# Designing an antibody Fv against an Enterococcus YhcH/YjgK/YiaL protein

The target is a YhcH/YjgK/YiaL family protein from Enterococcus. Its site combines a surface of strands with a loop rich in charged residues.

Target sequence: MEETQFEAHRNFVDLQIVLEGEEYIAWNKIGDLTEAIPYNAERDVQKFTGKDAHKMKMSEGMAYICFPWDGHKAVFHVDQPLRFKKAVIKLALN

Starting Fv: VH: QVQLVQSGAEVKKPGSSVKVSCKASGGIFIRYTVSWVRQAPGQGLEWMGRIILVNNNTNYAQKFQGRVTITADESTSTAYMELSSLRSEDTAVYYCASVYPSSYSSEFYVHIWGQGTMVTVSS VL: DIQMTQSPSSLSASVGDRVTITCRASQGIYNQLAWYQQKPGKAPKLLIYDASTLQTGVPSRFSGSGSGTDFTFTISSLQPEDIATYYCQQDLSEPYTFGGGTKVEIK

Backbone model:
């Protein structure tokens, strides 16, 4: 699936764990991004466009944490067939 | 798996209030936004409002502002919708609904609805 | 408030027919549109979100397209179990308003 927009969440911290396969993650702080889709309170998501400040490869067994100010997007590399599994754990801020 | 179970049907007189409950099971209640939607007999769906459970933040459609109150009780994993000053046109099925992220991806959501609660307003 | 105009209000089709339902928003909503199926006496069921993304477990004969103000929902080959009323809903801006619904029947 094609996802070219950053997203951020206001009410939870994302703890994402790569269980199988690999993914590339792009990051920028939301203050340096442009709003694309306004905040949706039912899904707890706001979407942005902008440039990647950092890009990171996440391999099996690695985890990353996104706070509300962390704009993130999954960037898939399609050069090889990959099996991919990821767990997402939402942690309340209060 | 998460389920939403609503309280039973109610018959009310005009001018009174109704409070419908929506009990969540099978998940962490504090993580979800609960929305309330009603449907009058033979009519379409009408969004009433929602509560963000993590901080109890609410928003209501203007049509219901001042008459609707949406609350939650974390200790019982139950959300409530109270509608006051009932009129005959408030006769409807009232649904609670929630969206929560899949444990495998933050881009995929599970959408669940309660079974609905019929509220009949008649003299 | 964003108003959603859905058409037709009802239709009859034969098993195997292609069914098309449209929904128009009173202002641009990007792709922030969902399609629901509701059978008599039951709660609505989400079929499609973000205009074209199929919910997990929904048969592939259902599809959605469009962006901005004009959206289309299609059943490529109508089945007997698809008898229901279908609703669009915008989820860009609260109140998240629904279209008026389309009742689909078998001839």
């Amino acid at each position: 699936m094609e996802e070219t927009q950053f997203e951020a969440h206001r009410n939870f911290v994302d703890l994402q764990i790569v269980l199988e396969g690999e993914e590339y993650i792009a990051w920028n702080k939301i203050g340096d991004l442009t709003e694309a889709i306004p905040y949706n309170a039912e899904r707890d998501v706001q979407k942005f466009t902008g440039k990647d400040a950092h890009k990171m490869k996440m391999s099996e067994g690695m985890a990353y944490i996104c706070f509300p100010w962390d704009g993130h997007k999954a960037v898939f590399h399609v050069d090889q067939p990959l099996r991919f599994k990821k767990a997402v754990i939402k942690l309340a801020l209060n | 798996q998460v389920q939403l179970v609503q309280s039973g049907a109610e018959v009310k007189k005009p001018g009174s209030s109704v409070k419908v409950s929506c009990k969540a099971s099978g998940g962490i209640f504090i993580r979800y936004t609960v929305s309330w939607v009603r449907q009058a007999p033979g009519q379409g769906l009408e969004w009433m409002g929602r509560i963000i459970l993590v901080n109890n933040n609410t928003n209501y459609a203007q049509k219901f502002q001042g008459r609707v109150t949406i609350t939650a009780d974390e200790s019982t994993s139950t959300a409530y919708m109270e509608l006051s000053s009932l009129r005959s046109e408030d006769t409807a099925v009232y649904y609670c609904a929630s969206v929560y992220p899949s444990s495998y991806s933050s881009e995929f959501y599970v959408h669940i609805w309660g079974q609905g609660t019929m509220v009949t307003v008649s003299s | 408030d964003i108003q959603m105009t859905q058409s037709p209000s009802s239709l009859s089709a034969s098993v195997g027919d292609r069914v098309t339902i449209t929904c128009r928003a009173s202002q641009g909503i990007y792709n922030q549109l969902a399609w629901y199926q509701q059978k008599p006496g039951k709660a609505p069921k989400l079929l499609i979100y973000d205009a074209s993304t199929l919910q997990t477990g929904v048969p592939s004969r259902f599809s959605g397209s469009g962006s901005g103000t004009d959206f289309t929902f299609t059943i490529s080959s109508l089945q007997p179990e698809d008898i229901a009323t279908y609703y669009c809903q915008q989820d860009l801006s609260e109140p998240y308003t629904f279209g008026g619904g389309t009742k689909v029947e078998i001839k």

Numbering is sequential along each chain. Binder residues carry VH or VL, and unprefixed residues belong to the target. The starting Fv meets the stretch from I37 to R43, along with N11, F12, V88 and K90.

All structures and binding effects here are computed predictions, not experimental results. Each round modifies the reference, the best design so far, and its changes carry forward only if they improve on it.

## Round 1: VH S103V, VL Y96D

VH S103 in CDR-H3 shares a backbone hydrogen bond with V88, and VL Y96 in CDR-L3 rests against E42. With valine and aspartate there, predicted binding improves, giving a new reference.

The valine keeps the backbone bond, while the aspartate puts a like charge near E42. That glutamate trades hydrogen bonds with VH S35 and VH W47 for contacts with VH T33 and VH R50, a rearrangement that may outweigh the repulsion.

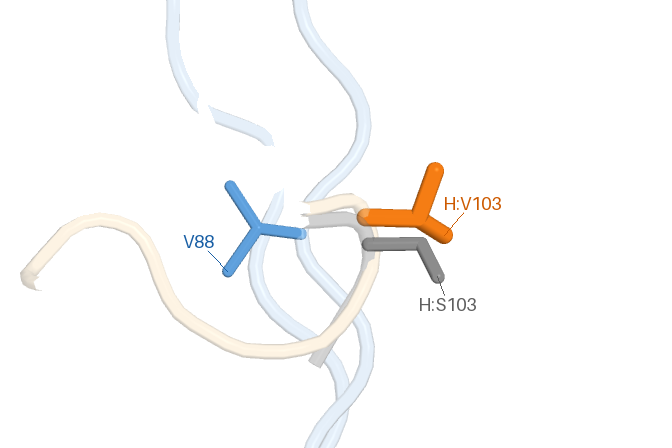
VH S103V beside V88, with the old side chain gray, the new one orange and target residues blue. Each close-up shows one of several predicted models, with close polar atoms joined by dashes; the discussion ignores those that don't recur across predictions.

## Round 2: VH V34I, VH V99I, VH Y104N

VH V34 in CDR-H1 has no steady target contact. In CDR-H3, VH V99 grazes E42 and R43, and VH Y104 grazes K86 and V88. Set against the reference, the variant has superior predicted binding and replaces it.

VH I99 now packs against E42, plausibly filling spare room, while the other new residues touch little or nothing. VH R31 gains a hydrogen bond to the K90 backbone. No single change can take the credit.

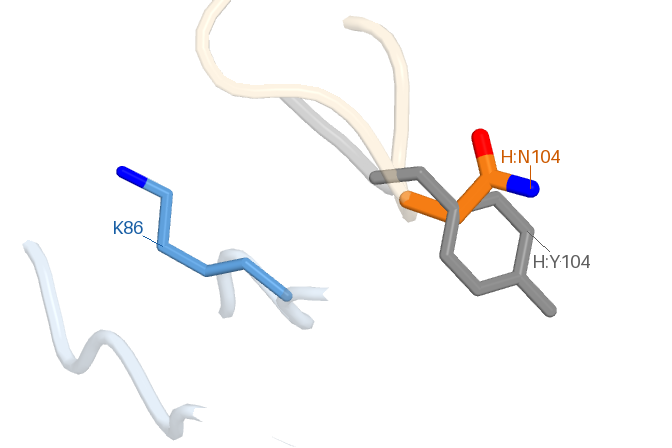
VH Y104N beside K86.

## Round 3: VH V54N, VH I99T

VH V54 in CDR-H2 lies against N11 and F12, and VH I99 against E42. In brief, the prediction for this pair is much worse.

No reliable pose emerges. Both changes make a packing side chain polar, which may raise the cost of burying it.

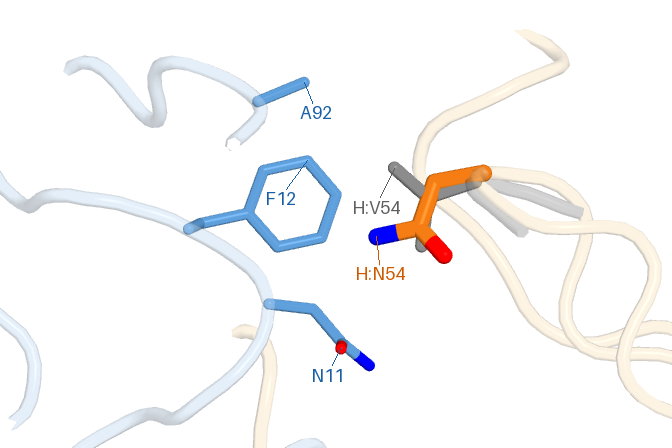
VH V54N laid onto the reference pose, with N11, F12 and A92.

## Round 4: VH N55Q, VH I99E, VL L92M

VH N55 in CDR-H2 brushes N11, VH I99 meets E42, and VL L92 in CDR-L3 leans on P38. With these changes, the binder is predicted to hold the target far less firmly.

Its placement is uncertain, though a glutamate at VH 99 could repel E42.

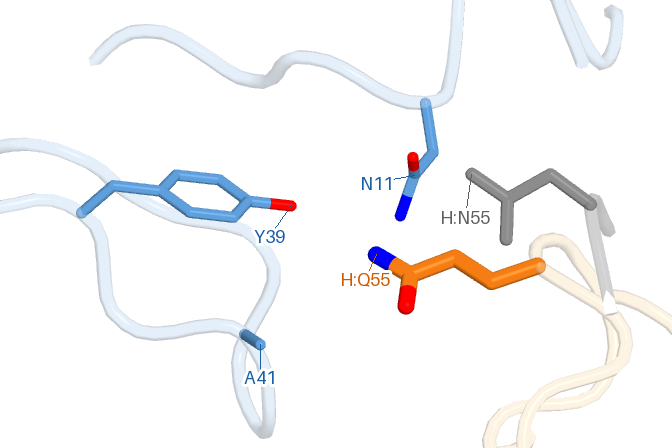
VH N55Q with N11, Y39 and A41.

## Round 5: VH N55L, VL Y30W

VH N55 only skims N11, whereas VL Y30 in CDR-L1 covers I37 and P38. With leucine and tryptophan, the complex is expected to form much less readily.

There is no dependable pose to explain this. Tryptophan may be too bulky for the tyrosine's place.

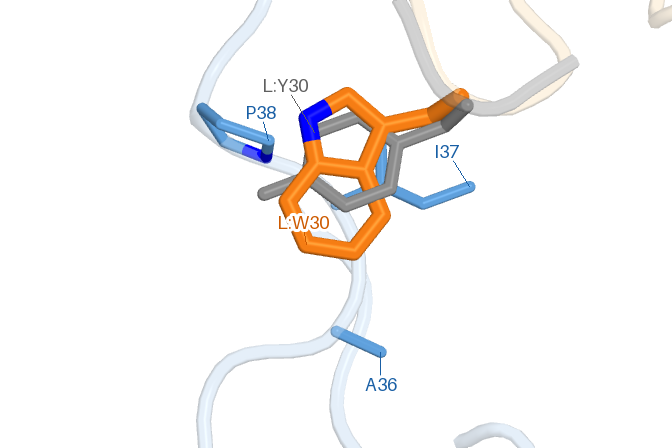
VL Y30W with A36, I37 and P38.

## Round 6: VH Y109K, VL L92A, VL E94D

VH Y109 in CDR-H3 lies against R43. In CDR-L3, VL L92 meets P38, and VL E94 touches E42 despite their like charges. The predicted outcome is a loss of affinity.

The pose shifts, the lysine brings positive charge near R43, and both shortened VL side chains lose their packing. VL Q32 also loses its hydrogen bond to R43. A new salt bridge from VH R50 to E42 apparently cannot compensate.

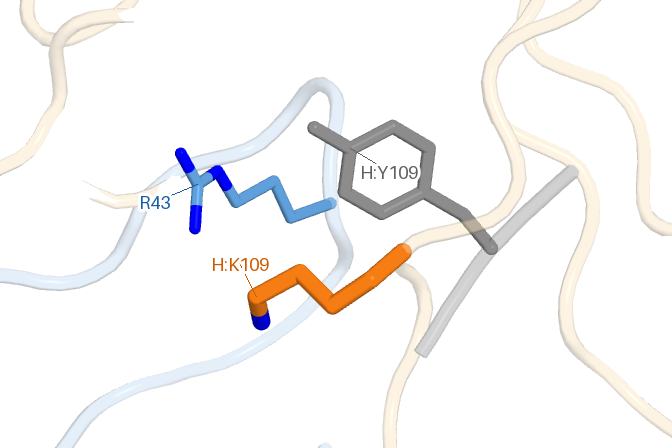
VH Y109K beside R43.

## Round 7: VH T33K, VL Y30L, VL D91Q

VH T33 in CDR-H1 touches E42 and hydrogen-bonds to its backbone, while VL Y30 covers I37 and P38. VL D91 in CDR-L3 makes a backbone hydrogen bond to N40 and a salt bridge with R43. Predicted binding weakens greatly relative to the reference.

The variant cannot be placed with confidence. Glutamine lacks the charge for the salt bridge, and lysine may crowd the threonine's space.

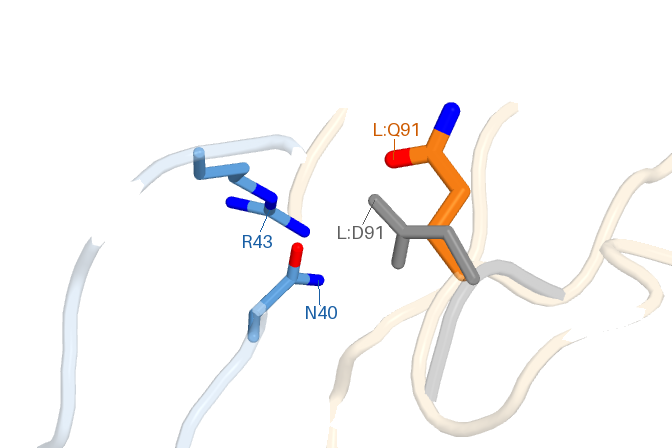
VL D91Q laid onto the reference pose, with N40 and R43.

## Round 8: VH T33N, VL D96Y

VH T33 holds E42, and VL D96, which here reverts to tyrosine, sits near the same glutamate. Compared with the reference, modelled binding is far inferior.

The asparagine keeps the backbone bond but loses the packing, and VL E94 stops packing against E42. The tyrosine's contact returns, as do the bonds from VH S35 and VH W47. This suggests that how E42 is seated matters more than added hydrogen bonds.

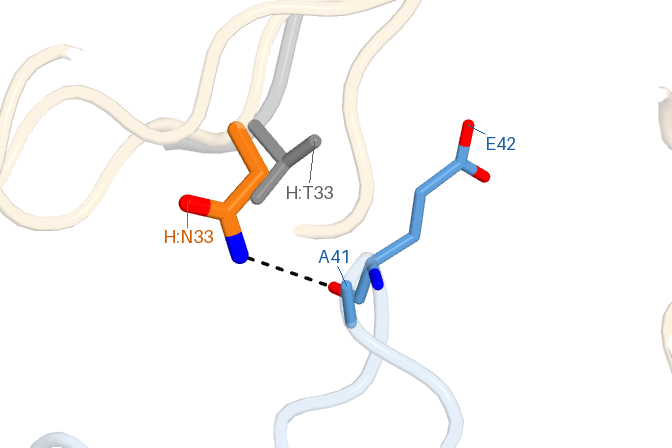
VH T33N with A41 and E42.

## Round 9: VH S106R, VH Y109W, VL D96E

VH S106 in CDR-H3 lightly touches K86 and V88, VH Y109 lies on R43, and VL D96 neighbors E42. Summed up, the prediction is much worse.

The larger replacements keep similar contacts, though VL E94 loses its packing against E42. The contacts do not explain so large a drop.

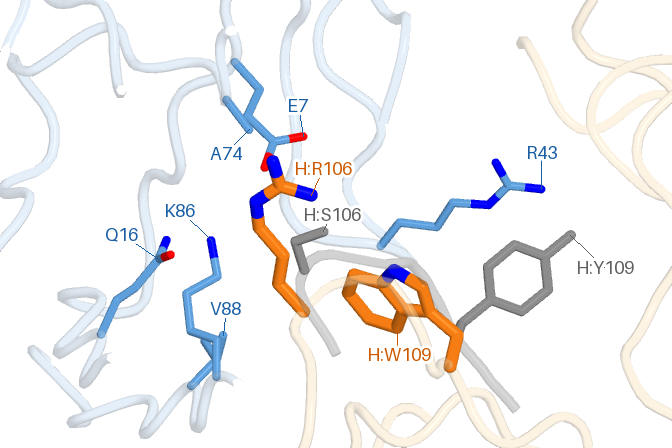
VH S106R and VH Y109W with E7, Q16, R43, A74, K86 and V88.

## Round 10: VH R50M, VH N55D, VL D50N

VH R50 in CDR-H2 presses against E42, VH N55 brushes N11, and VL D50 in CDR-L2 forms a salt bridge with R43. The altered binder is modelled as gripping the target far less firmly.

The methionine still meets E42, but VH D55 has no steady contact and VL N50 only grazes R43. Removing opposite charges from beside both E42 and R43 is a likely cause.

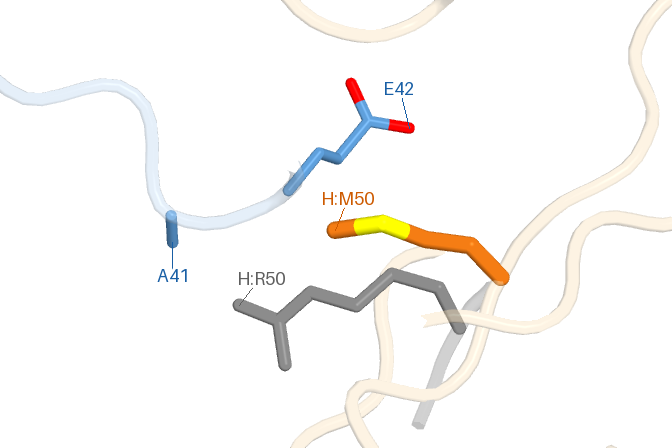
VH R50M with A41 and E42.

## Round 11: VH S35V, VH I52F, VH Y109K

VH S35 in CDR-H1 just reaches E42, VH I52 in CDR-H2 sits on A41, and VH Y109 flanks R43. After these changes, the complex is predicted to form far less readily.

No trustworthy pose results. Phenylalanine may crowd A41, and lysine may repel R43, as round 6 suggests.

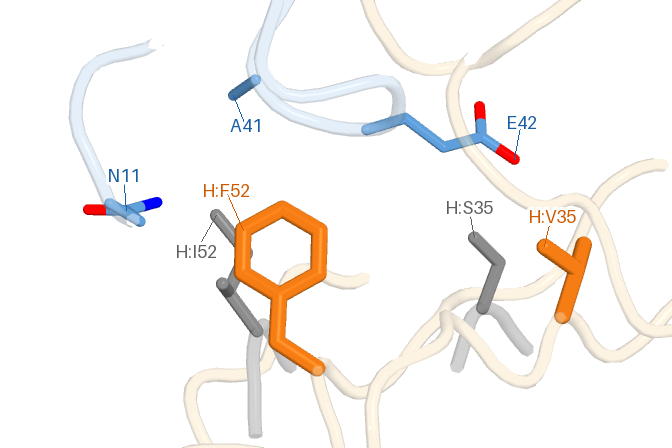
VH I52F and VH S35V with N11, A41 and E42.

## Round 12: VH V54N, VH N104Y, VL D96R

VH V54 contacts N11 and F12, VH N104 skims K86, and VL D96 lies near E42. The computed result is lower affinity.

VH N54 keeps F12 and adds a backbone bond to N94, while VH Y104 still only skims K86. VL R96 hydrogen-bonds to N40 and forms a salt bridge with E42. However, the bonds from VH T33 to E42 and VL Q32 to R43 disappear, so the new charge pair may come at the expense of the surrounding fit.

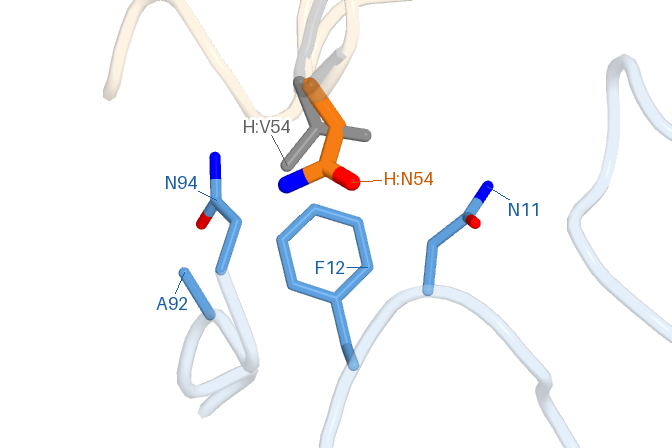
VH V54N with N11, F12, A92 and N94.

## Round 13: VH T33M, VH S106G, VL D91E

VH T33 bonds to the E42 backbone, VH S106 brushes K86 and V88, and VL D91 engages N40 and R43. Binding is predicted to weaken relative to the reference.

The glutamate preserves the aspartate's interactions, and the glycine makes no steady contact. Methionine touches E42 but has no hydroxyl for the backbone bond. That loss may contribute, along with lost packing by VH R50 and the broken bond from VL Q32 to R43.

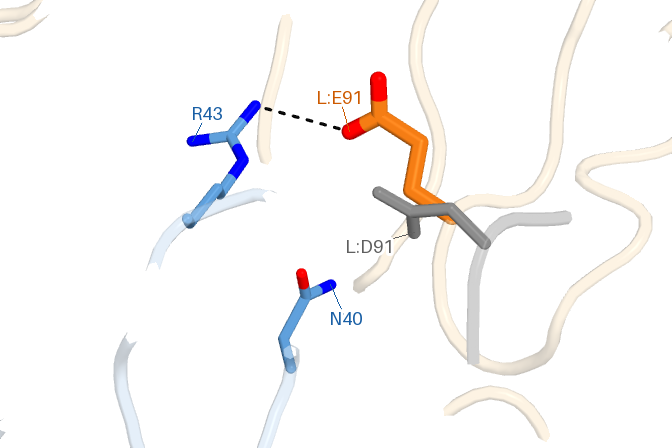
VL D91E with N40 and R43.

## Round 14: VH V103S, VH S105D, VL D96Y

In CDR-H3, VH V103 by now only grazes A87 and V88, and VH S105 grazes K86. VL D96 neighbors E42. Against the reference, the variant's predicted binding is greatly inferior.

With round 1 undone, E42 returns to its starting partners and loses the VH T33 bond and VH R50 packing. VH D105 hydrogen-bonds to H72 but approaches the like charge of E7. Both the reversal and the repulsion could contribute.

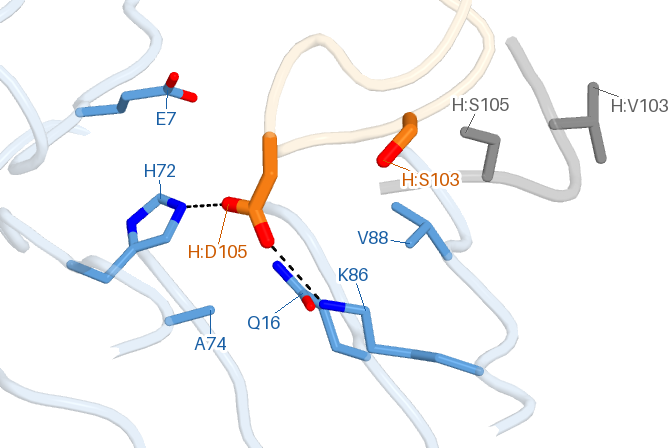
VH S105D and VH V103S, with the old binder laid onto the new pose, among E7, Q16, H72, A74, K86 and V88.

## Round 15: VH R31H, VH F108I, VH H111N

VH R31 in CDR-H1 rests on F12 and bonds to the K90 backbone. VH F108 and VH H111 in CDR-H3 have no steady target contact. In a word, the prediction is better, and this variant becomes the reference.

The histidine packs against F12 and K90, while the other new residues stay off the target. The pose shifts, bringing VH Y100 onto K90, VH P101 onto F12 and VH S102 into a hydrogen bond with E7. Together, the changes may let CDR-H3 settle more closely against the strands.

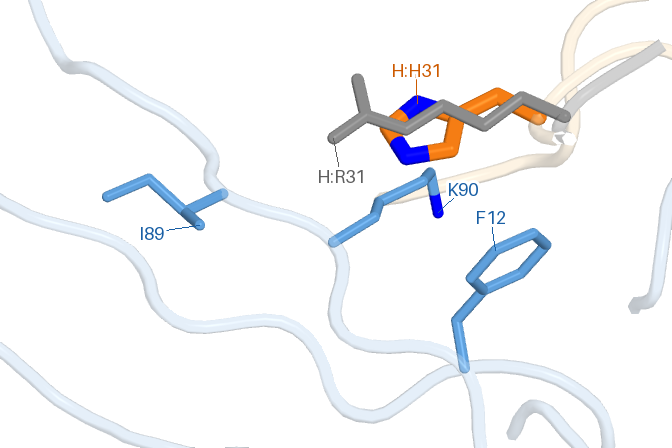
VH R31H with F12, I89 and K90.

## Round 16: VH I99Y, VH S102L, VL D96I

VH I99 touches E42 and R43, and VL D96 sits near E42. VH S102 hydrogen-bonds to E7, touches V45 and makes backbone bonds with H9, R43 and K90. With these replaced, the binder is expected to hold on much less firmly.

In a shifted pose, the tyrosine keeps only R43, the isoleucine meets E42, and the leucine retains none of the serine's contacts. Leucine probably fits that tight polar space poorly.

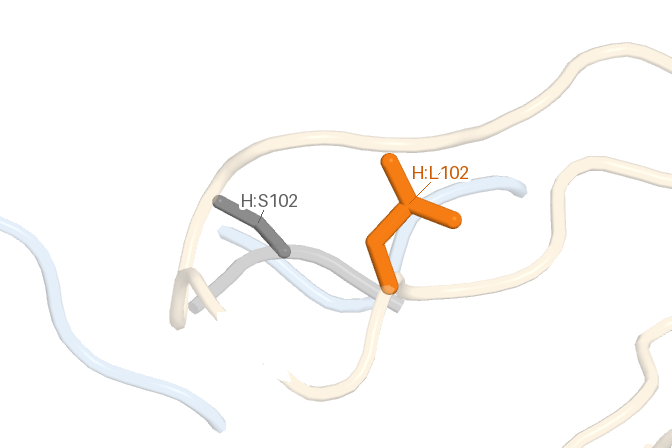
VH S102L, with the old binder laid onto the new pose and no target residue close enough to draw.

## Round 17: VH H31D, VL D91A

VH H31 lies against F12 and K90, and VL D91 engages N40 and R43. With aspartate and alanine there, the complex is predicted to form much less readily.

The binder adopts a different pose, in which VH D31 merely brushes V88, I89 and K90, and VL A91 makes a backbone bond to R43. Losing ring packing and a salt bridge together may undermine the earlier arrangement.

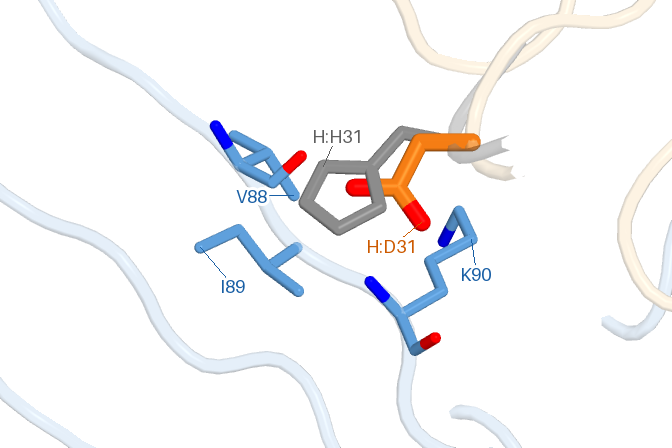
VH H31D, with the old binder laid onto the new pose, beside V88, I89 and K90.

## Round 18: VH Y100W, VH P101E

In CDR-H3, VH Y100 leans on K90, and VH P101 on both F12 and K90. The predicted outcome is reduced affinity.

The tryptophan has no steady contact, and the glutamate keeps only F12. Neighboring VH S102 loses its backbone bonds to H9 and R43 and its packing against V45, suggesting that the original pair helps shape the loop.

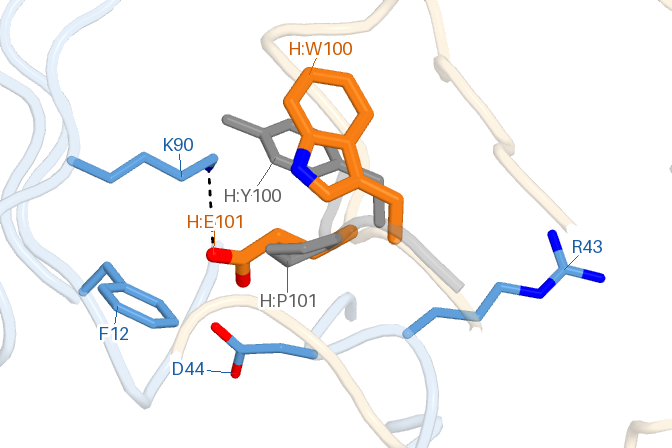
VH P101E and VH Y100W with F12, R43, D44 and K90.

## The resulting design

The best design is the one from round 15. It carries VH R31H, VH V34I, VH V99I, VH S103V, VH Y104N, VH F108I, VH H111N and VL Y96D. Its predicted binding is far better than that of the starting Fv, and its interface is modelled with moderate confidence.

Final Fv: VH: QVQLVQSGAEVKKPGSSVKVSCKASGGIFIHYTISWVRQAPGQGLEWMGRIILVNNNTNYAQKFQGRVTITADESTSTAYMELSSLRSEDTAVYYCASIYPSVNSSEIYVNIWGQGTMVTVSS VL: DIQMTQSPSSLSASVGDRVTITCRASQGIYNQLAWYQQKPGKAPKLLIYDASTLQTGVPSRFSGSGSGTDFTFTISSLQPEDIATYYCQQDLSEPDTFGGGTKVEIK

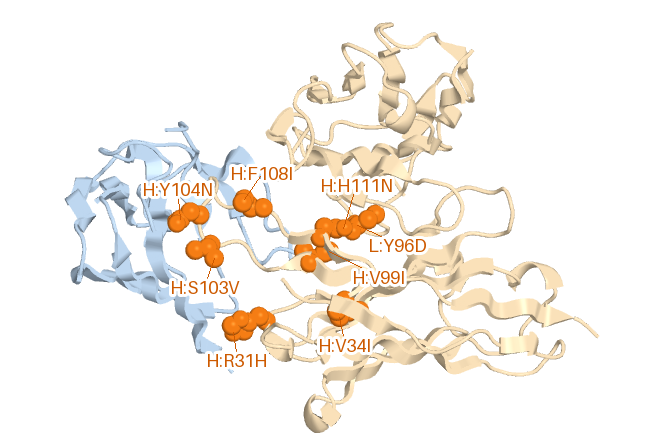
The final complex, with the target pale blue, the binder pale orange and side chains that differ from the start as orange spheres.

## What this target wants from a binder

Because the changes come in groups, preferences at single positions are inferences. Around R43, the predictions favor aspartates at VL 50 and VL 91, a hydrogen-bonding VL Q32 and tyrosine at VH 109. Around E42, they favor the small hydroxyl-bearing VH T33, positive VH R50, aliphatic VH I99 and, despite its charge, the short VL D96. Nearby, VL Y30 covers I37 and P38, and the branched VH I52 and VH V54 cover A41, N11 and F12.

On the strands, the predictions favor the rings of VH H31, VH Y100 and VH P101 over the F12 and K90 patch. Compact CDR-H3 residues follow: VH S102 bonds to E7, VH V103 packs against Q16 and V88, and VH N104 bonds to Q16 and H72. The acidic VH E107 pairs with K86.

The predictions disfavor variants that neutralize the acids around R43, put lysine beside it, make VH 54 or VH 99 polar, or enlarge VH 33 or VH 102. An added salt bridge or hydrogen bond is not expected to help if it disturbs the fit around E42 and R43.